# Nanobody substitutions against a Triparma laevis cytochrome b5 domain protein

The target was a cytochrome b5 heme-binding domain-containing protein from Triparma laevis, possibly a single domain of it. Its site spanned helices and loops, mixing hydrophobic side chains with polar and charged ones.

Target sequence: MQLDTLVLGFGLMDWNRLKQSSKDLPQLRGTGLKNYTLEEVRNHKSLHDCWIVLRGVVYNVSAYLAYHPGGSRIIEKFAGEECTEEFDKYHQWVNIEGLVGVLKVGFIAKK

Starting nanobody (VHH) sequence: QVQLVESGGGLVQAGGSLRLSCAASGITIDDYVMAWYRQDPGKQRALVARILTPRLTLYDDSVKGRFTISRDNAKNTVHLQMNSLKPEDTAVYYCNAVRYGGSQQYWGQGTQVTVSS

This is the structural model for those sequences.
């Protein structure tokens, strides 16, 4: 394990444990999945309220940020943005649905 | 330099209450995941409560319903309200800050909580 990428309580096993024990990590608060425009997604670009778009799916990754092994830099770059191409460049070996599927908040609306 | 300074620990009878405070300097807690951990002699630190996002708090099962973590960003402080205390809550309690999406982690010096029967 590299020391500068490991923080106590924020490894992959800790993330998996959190996913299994928590009910509303994307903070939907009962609203269900919704359609969003990219303009609406751009309103969610803070570290406390961080959304990204991958393959037309909108994720609230706020709960995941502390667990990301590459640190905040890559996520800060994509906060509030469509990031499919850039994401695939760096994460081609990652099972995305297994990692962040529970963080879905909706989908990008057509037009 | 970053400092986290805990206060509010002490000796209390079982069933009583304590309120721990963590004053932060050198950082703005808005940007950090704030938490309280405990440490028993000879053991690793264990999570007690965490504000993972402004709207998502996590608690160890043993303290749910009795302890409440809160933050006051204007005063740059985090609190742990400890109610219905039990002897098994006796430990040193540490304030912890981890930057959102980063690898920076800070700890306080700890404050002793002792709960007598």
């Amino acid at each position: 394990m590299q020391l500068d990428t490991l923080v106590l309580g924020f490894g992959l096993m800790d993330w998996n444990r959190l996913k299994q024990s928590s009910k509303d990590l994307p903070q939907l608060r009962g609203t269900g999945l919704k359609n969003y425009t990219l303009e609406e997604v751009r309103n969610h670009k803070s570290l406390h309220d961080c959304w990204i778009v991958l393959r037309g799916v909108v994720y609230n990754v706020s709960a995941y940020l502390a667990y990301h092994p590459g640190g905040s830099r890559i996520i800060e770059k994509f906060a509030g943005e469509e990031c499919t191409e850039e994401f695939d460049k760096y994460h081609q070996w990652v099972n995305i649905e297994g990692l962040v599927g529970v963080l879905k908040v909706g989908f990008i609306a057509k037009k | 330099q970053v400092q986290l300074v805990e206060s509010g620990g002490g000796l209390v009878q079982a069933g009583g209450s304590l309120r721990l405070s963590c004053a932060a300097s050198g950082i703005t807690i808005d940007d950090y995941v704030m938490a309280w951990y405990r440490q028993d002699p000879g053991k690793q630190r264990a999570l007690v409560a965490r504000i993972l996002t402004p709207r998502l708090t996590l608690y160890d099962d043993s303290v749910k319903g009795r302890f409440t973590i809160s933050r006051d960003n204007a005063k740059n402080t985090v609190h742990l309200q400890m109610n219905s205390l039990k002897p098994e809550d006796t430990a040193v309690y540490y304030c912890n800050a981890v930057r959102y999406g980063g690898s920076q982690q800070y700890w306080g010096q700890g404050t002793q909580v002792t709960v007598s029967s």

Residues were numbered sequentially along each chain, not by an antibody scheme. Every outcome below came from scoring the interface of a predicted structure, so neither structures nor binding were measured. Each variant was made from and compared with the working design, the best sequence up to that point.

## 1. Val98→Leu

Val98→Leu in CDR3 ranked lower than the starting design. Valine had rested against the target's Val7 and Phe10, whereas the leucine variant could not be placed reliably. Leucine is also hydrophobic but reaches farther, so this patch may have suited a compact side chain.

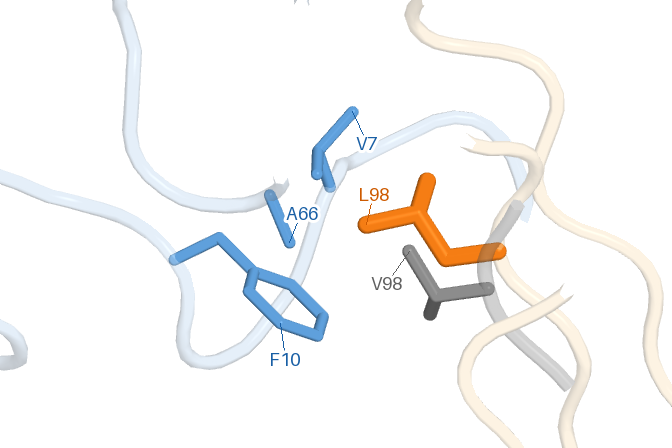
Val98→Leu, with the old side chain in gray, the new one in orange and target Val7, Phe10 and Ala66 in blue. Only one of the repeated predictions is pictured each time, with dashes for its possible hydrogen bonds; the text counts only contacts that most of the models share.

## 2. Asp31→Val

In CDR1, Asp31→Val was expected to reduce affinity sharply. The aspartate had made no consistent contact with the target, and the variant gave no dependable binding geometry. The contacts did not explain the loss.

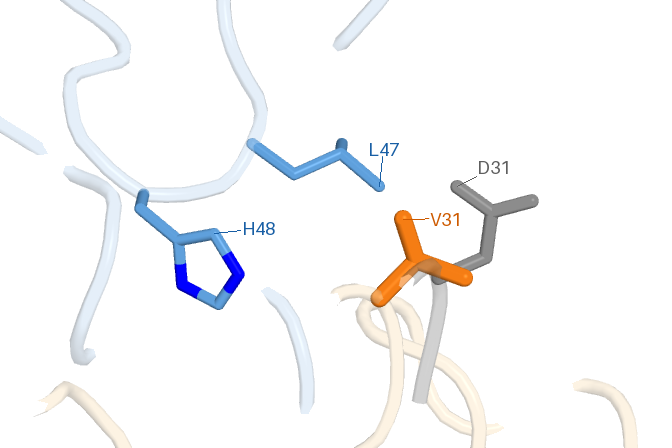
Asp31→Val beside target Leu47 and His48.

## 3. Tyr100→Arg

Tyr100→Arg in CDR3 outperformed the starting sequence in silico and became the working design. Arginine lay against target Leu47 and His48, as tyrosine had, while binder Asp30 lost a backbone hydrogen bond to His48. Arginine's long aliphatic stem plausibly stood in for the ring, though the contacts left the gain itself unexplained.

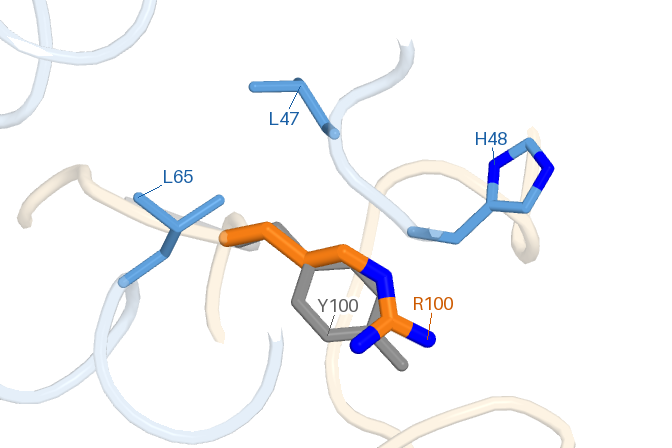
Tyr100→Arg with target Leu47, His48 and Leu65.

## 4. Ser103→Tyr

The CDR3 substitution Ser103→Tyr ranked about level with the working design and was not kept. Serine had only grazed target Asp4 and Val7, and tyrosine formed a hydrogen bond to the backbone of target Gly70. A bond at the interface's edge may have offered little over one to water.

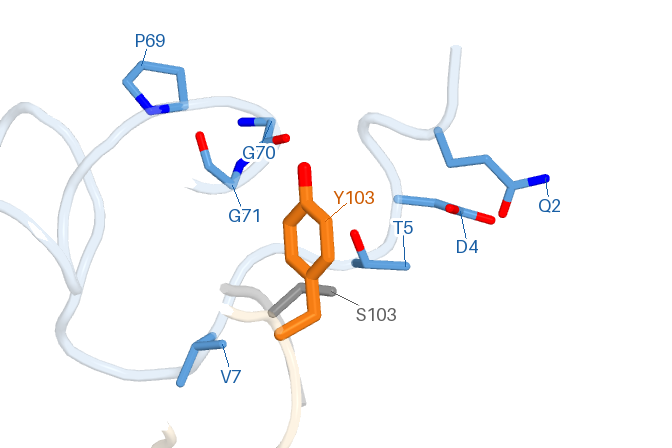
Ser103→Tyr with target residues including Asp4, Val7 and Gly70.

## 5. Asp30→Thr

Asp30→Thr in CDR1 was computed to be roughly neutral, so aspartate stayed. It had leaned on and hydrogen-bonded to target His48, which threonine scarcely reached. Elsewhere, binder Arg55 gained a backbone hydrogen bond to target Arg29, and binder Gln105 left target Val7. Either these changes offset one another or the His48 bond mattered little.

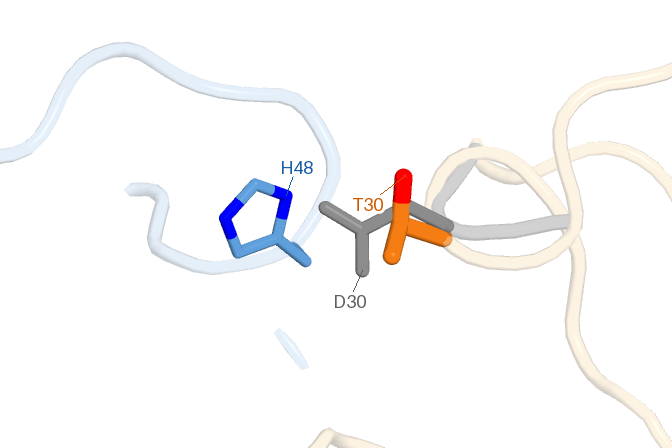
Asp30→Thr next to target His48.

## 6. Arg99→Gln

With Arg99→Gln in CDR3, the nanobody was expected to be a much weaker binder. Arginine had only brushed target Leu47, Ala66 and Ser72, yet the variant had no trustworthy placement. Those light contacts could not account for the drop, although the lost charge or reach may have mattered.

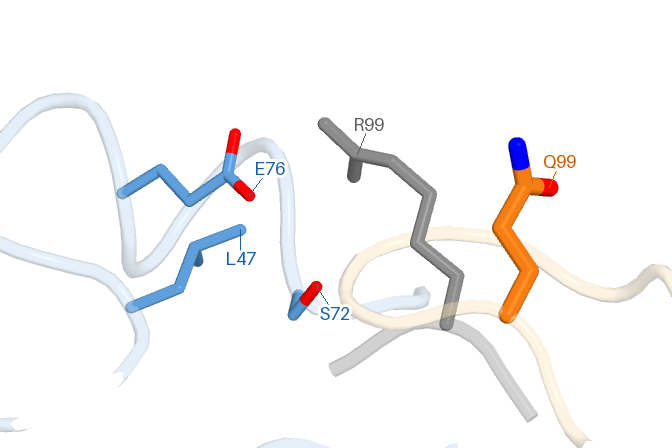
Arg99→Gln with target Leu47, Ser72 and Glu76.

## 7. Val33→Leu, Gly101→Arg, Ser103→Thr

Val33→Leu in CDR1, with Gly101→Arg and Ser103→Thr in CDR3, underperformed in silico. Leu33 kept the contact with target Phe10, and Thr103 settled against target Val7. Arg101 met target Leu47 and formed a salt bridge with Glu76, but glycine's backbone hydrogen bonds to target Leu65 and Ser72 disappeared.

Binder Arg100 gained a backbone hydrogen bond to Ser72, while binder Asp31, Thr53 and Gln105 lost their packing against target Leu47, Ala63 and Val7, respectively. The new contacts apparently did not repay these losses, though no single substitution could be blamed.

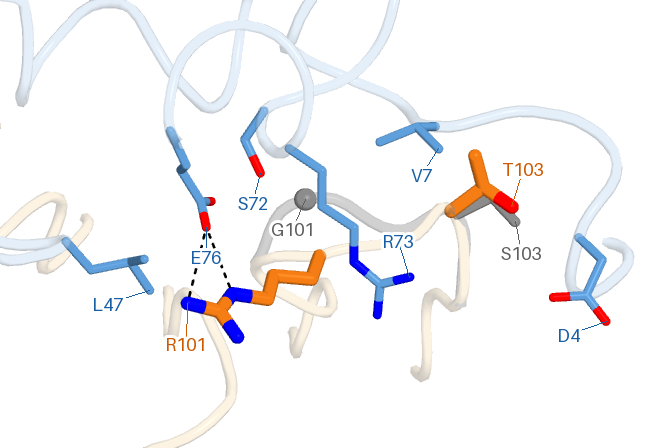
Gly101→Arg and Ser103→Thr near target Val7, Leu47, Ser72 and Glu76, with the old binder laid onto the new pose.

## 8. Asp30→Lys, Gly101→Tyr, Ser103→Lys

Combining Asp30→Lys in CDR1 with Gly101→Tyr and Ser103→Lys in CDR3 was computed to be strongly unfavorable. Asp30 had bonded to target His48, and the Gly101 backbone to target Leu65 and Ser72. No convincing complex emerged for the variant. A bulky ring may have crowded that close backbone approach, but the lysines could also have been responsible.

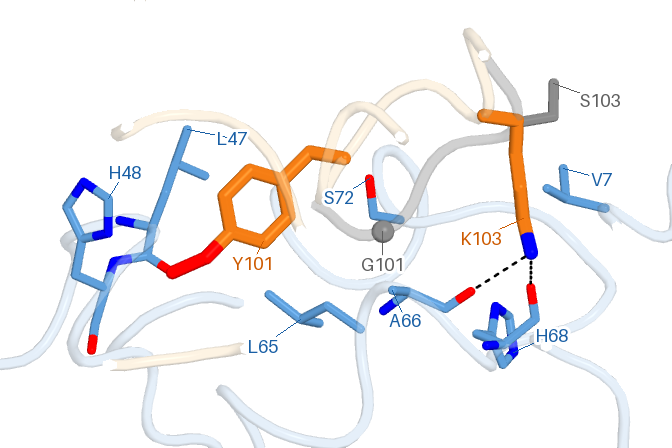
Gly101→Tyr and Ser103→Lys with target residues including Val7, Leu65 and Ser72.

## 9. Arg50→Ile, Leu52→Val, Pro54→Val

The CDR2 variant carrying Arg50→Ile, Leu52→Val and Pro54→Val ranked far lower. The original residues had touched target Phe10, Ala63 and His48, respectively, and the new contacts could not be established. Shorter side chains at 50 and 52, or the loss of proline's rigidity, might have loosened the loop's fit.

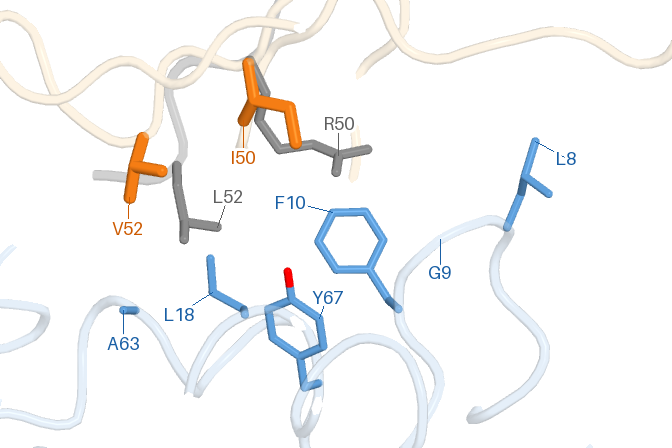
Leu52→Val and Arg50→Ile near target Phe10, Leu18 and Ala63, with the variant laid onto the earlier design's pose.

## 10. Arg100→Ser

Arg100→Ser in CDR3 was expected to reduce affinity. Arginine had covered target Leu47 and His48, and with serine the binding mode was uncertain. Since both tyrosine and arginine had reached those residues, serine was probably too short.

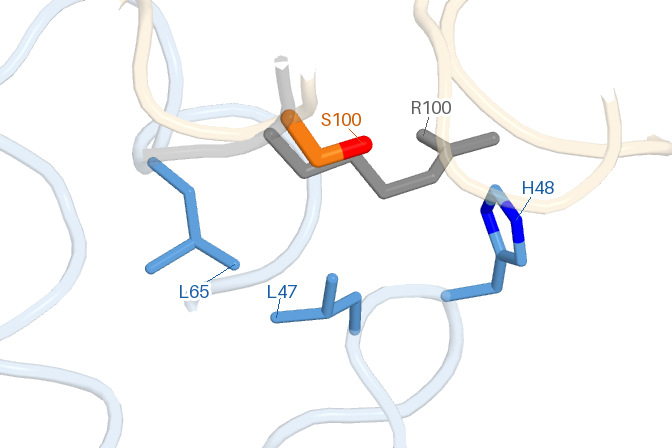
Arg100→Ser with target Leu47, His48 and Leu65.

## 11. Thr53→Gln

Thr53→Gln in CDR2 underperformed the working design in silico. Threonine had sat against the target's helical Ser62 and Ala63, while the variant found no well-defined position. A longer, more flexible polar side chain may have fitted that surface less well than a short, branched one.

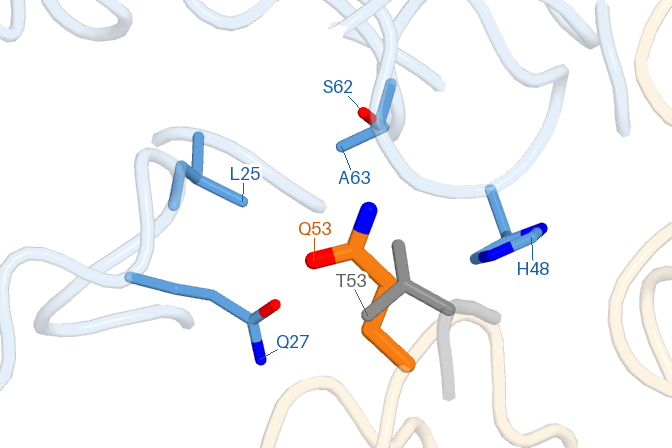
Thr53→Gln with target residues including Gln27, Ser62 and Ala63.

## 12. Gly101→Thr

Gly101→Thr in CDR3 was expected to enhance affinity and was carried forward. In place of glycine's backbone bonds to target Leu65 and Ser72, threonine nestled against both residues and Glu76, hydrogen-bonding to the latter. Binder Arg100 gained a backbone-to-backbone hydrogen bond with target Ala66, and framework Tyr37 met target Leu8.

Threonine's methyl and hydroxyl groups seemed to suit this partly hydrophobic, partly polar spot without adding much bulk. The larger arginine and tyrosine had been tried here only alongside other substitutions, so a size limit remained tentative.

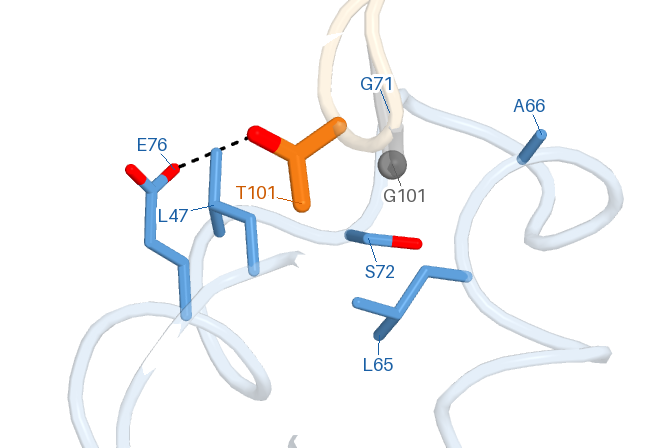
Gly101→Thr with target residues including Leu65, Ala66, Ser72 and Glu76.

## 13. Leu52→Ile, Thr53→Val, Leu56→Val

Together, Leu52→Ile, Thr53→Val and Leu56→Val in CDR2 ranked higher and entered the working design. Ile52 kept the contact with target Ala63 and added Leu18. Val53 retained target Ser62 and Ala63 and added Gln27, while Val56 rested on target Leu25, which leucine had only skimmed.

Binder Arg55 gained a salt bridge with target Asp24, whereas binder Tyr37 and Pro54 lost contact with target Leu8 and His48, respectively. The β-branched hydrophobic side chains probably fitted this helical surface more closely, but their individual contributions were not separated.

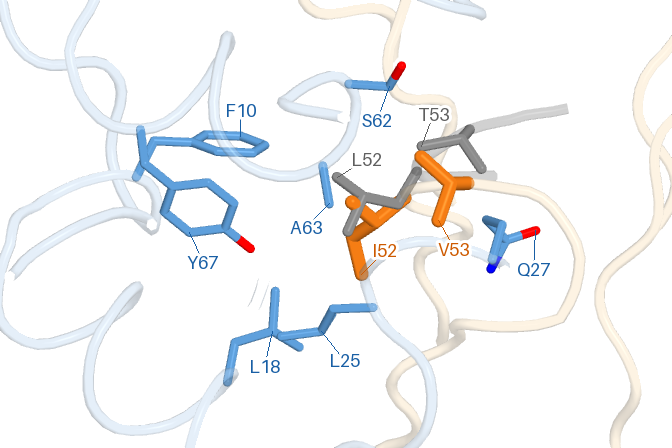
Thr53→Val and Leu52→Ile with target residues including Leu18, Gln27, Ser62 and Ala63.

## 14. Val98→Tyr

A weaker binder was expected from Val98→Tyr in CDR3. Tyrosine kept target Phe10 but exchanged Val7 for Ala66, and the salt bridge between binder Arg55 and target Asp24 was lost. As with leucine earlier, extra bulk here may have disturbed how the nanobody sat.

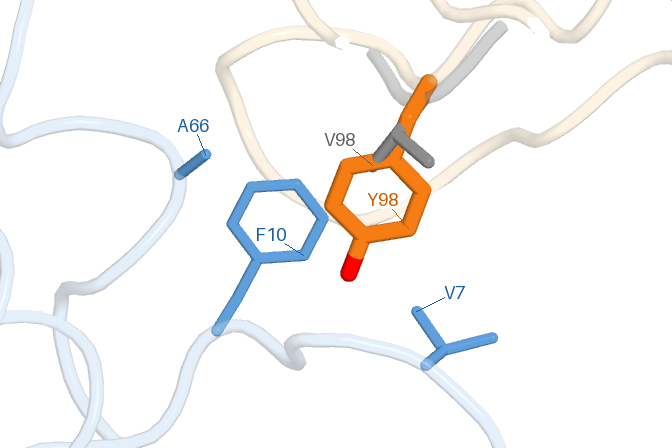
Val98→Tyr beside target Val7, Phe10 and Ala66.

## 15. Arg50→Ile, Arg55→Glu, Arg100→Asn

Arg50→Ile and Arg55→Glu in CDR2, with Arg100→Asn in CDR3, underperformed severely in silico. Arg50 had contacted target Phe10, and Arg55 had paired with target Asp24 while lying against the like-charged Arg29. Arg100 had spanned target Leu47, His48 and Leu65, with a backbone bond to Ala66.

The variant could not be positioned with confidence. Glutamate might have suited Arg29 but repelled Asp24, and the other substitutions shortened packing side chains, so the cause stayed unresolved.

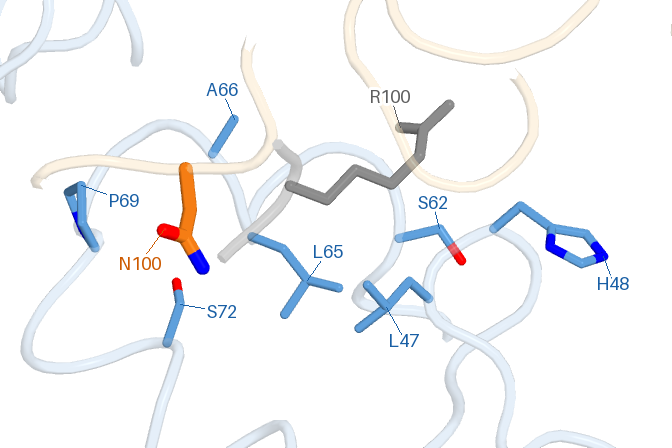
Arg100→Asn near target Leu47, His48, Leu65 and Ala66, with the variant laid onto the earlier design's pose.

## 16. Asp31→His, Val53→Thr, Arg55→Lys

Asp31→His in CDR1, with Val53→Thr and Arg55→Lys in CDR2, was computed to be highly unfavorable. Asp31 had rested on target Leu47, Val53 on target Gln27, Ser62 and Ala63, and Arg55 had bridged to target Asp24. No reliable complex was obtained. Threonine at 53 had been tolerated earlier and lysine kept the positive charge, so suspicion fell tentatively on position 31, where valine alone had been costly.

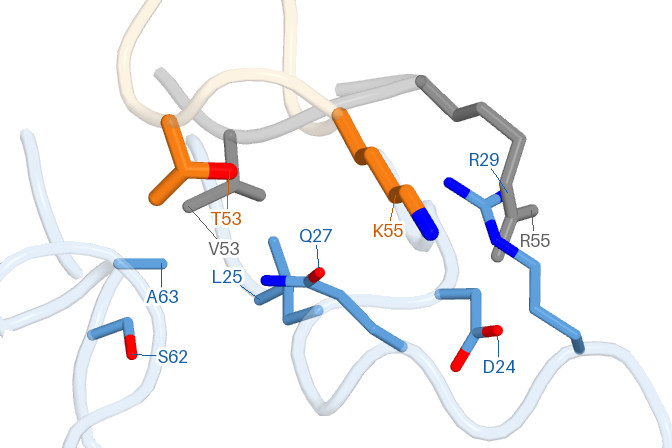
Val53→Thr and Arg55→Lys with target residues including Asp24, Gln27, Arg29 and Ala63.

## Final design and target preferences

The best design was variant 13, carrying Leu52→Ile, Thr53→Val, Leu56→Val, Tyr100→Arg and Gly101→Thr. It ranked far higher than the start, and its interface was predicted with moderate confidence.

Final sequence: QVQLVESGGGLVQAGGSLRLSCAASGITIDDYVMAWYRQDPGKQRALVARIIVPRVTLYDDSVKGRFTISRDNAKNTVHLQMNSLKPEDTAVYYCNAVRRTGSQQYWGQGTQVTVSS

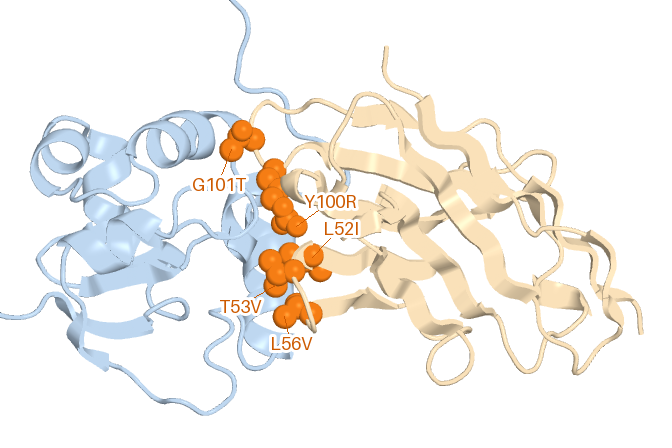
The whole final complex, with the target in pale blue, the binder in pale orange and side chains that differ from the start as orange spheres.

In CDR3, the predictions favored compact Val98 against target Val7 and Phe10, and long Arg100 across target Leu47, His48 and Leu65. Target Glu76 took a hydrogen bond from small, polar Thr101 and a salt bridge from Arg99, which may explain the earlier sensitivity at 99.

In CDR2, they favored the branched hydrophobic set of Ile52, Val53 and Val56 over target Leu18, Leu25, Gln27, Ser62 and Ala63, with Arg55 facing target Asp24 and Leu58 also touching Leu18. Binder Val33 and Arg50 covered target Phe10, while binder Asp30 and Asp31 met target His48 and Leu47.

Positions 30 and 103 each tolerated a substitution without benefit. The predictions argued against enlarging Val98, shortening Arg99, placing serine at 100 or glutamine at 53, and replacing Asp31. They also disfavored replacing Arg50 or Arg55, though only in combination with other substitutions.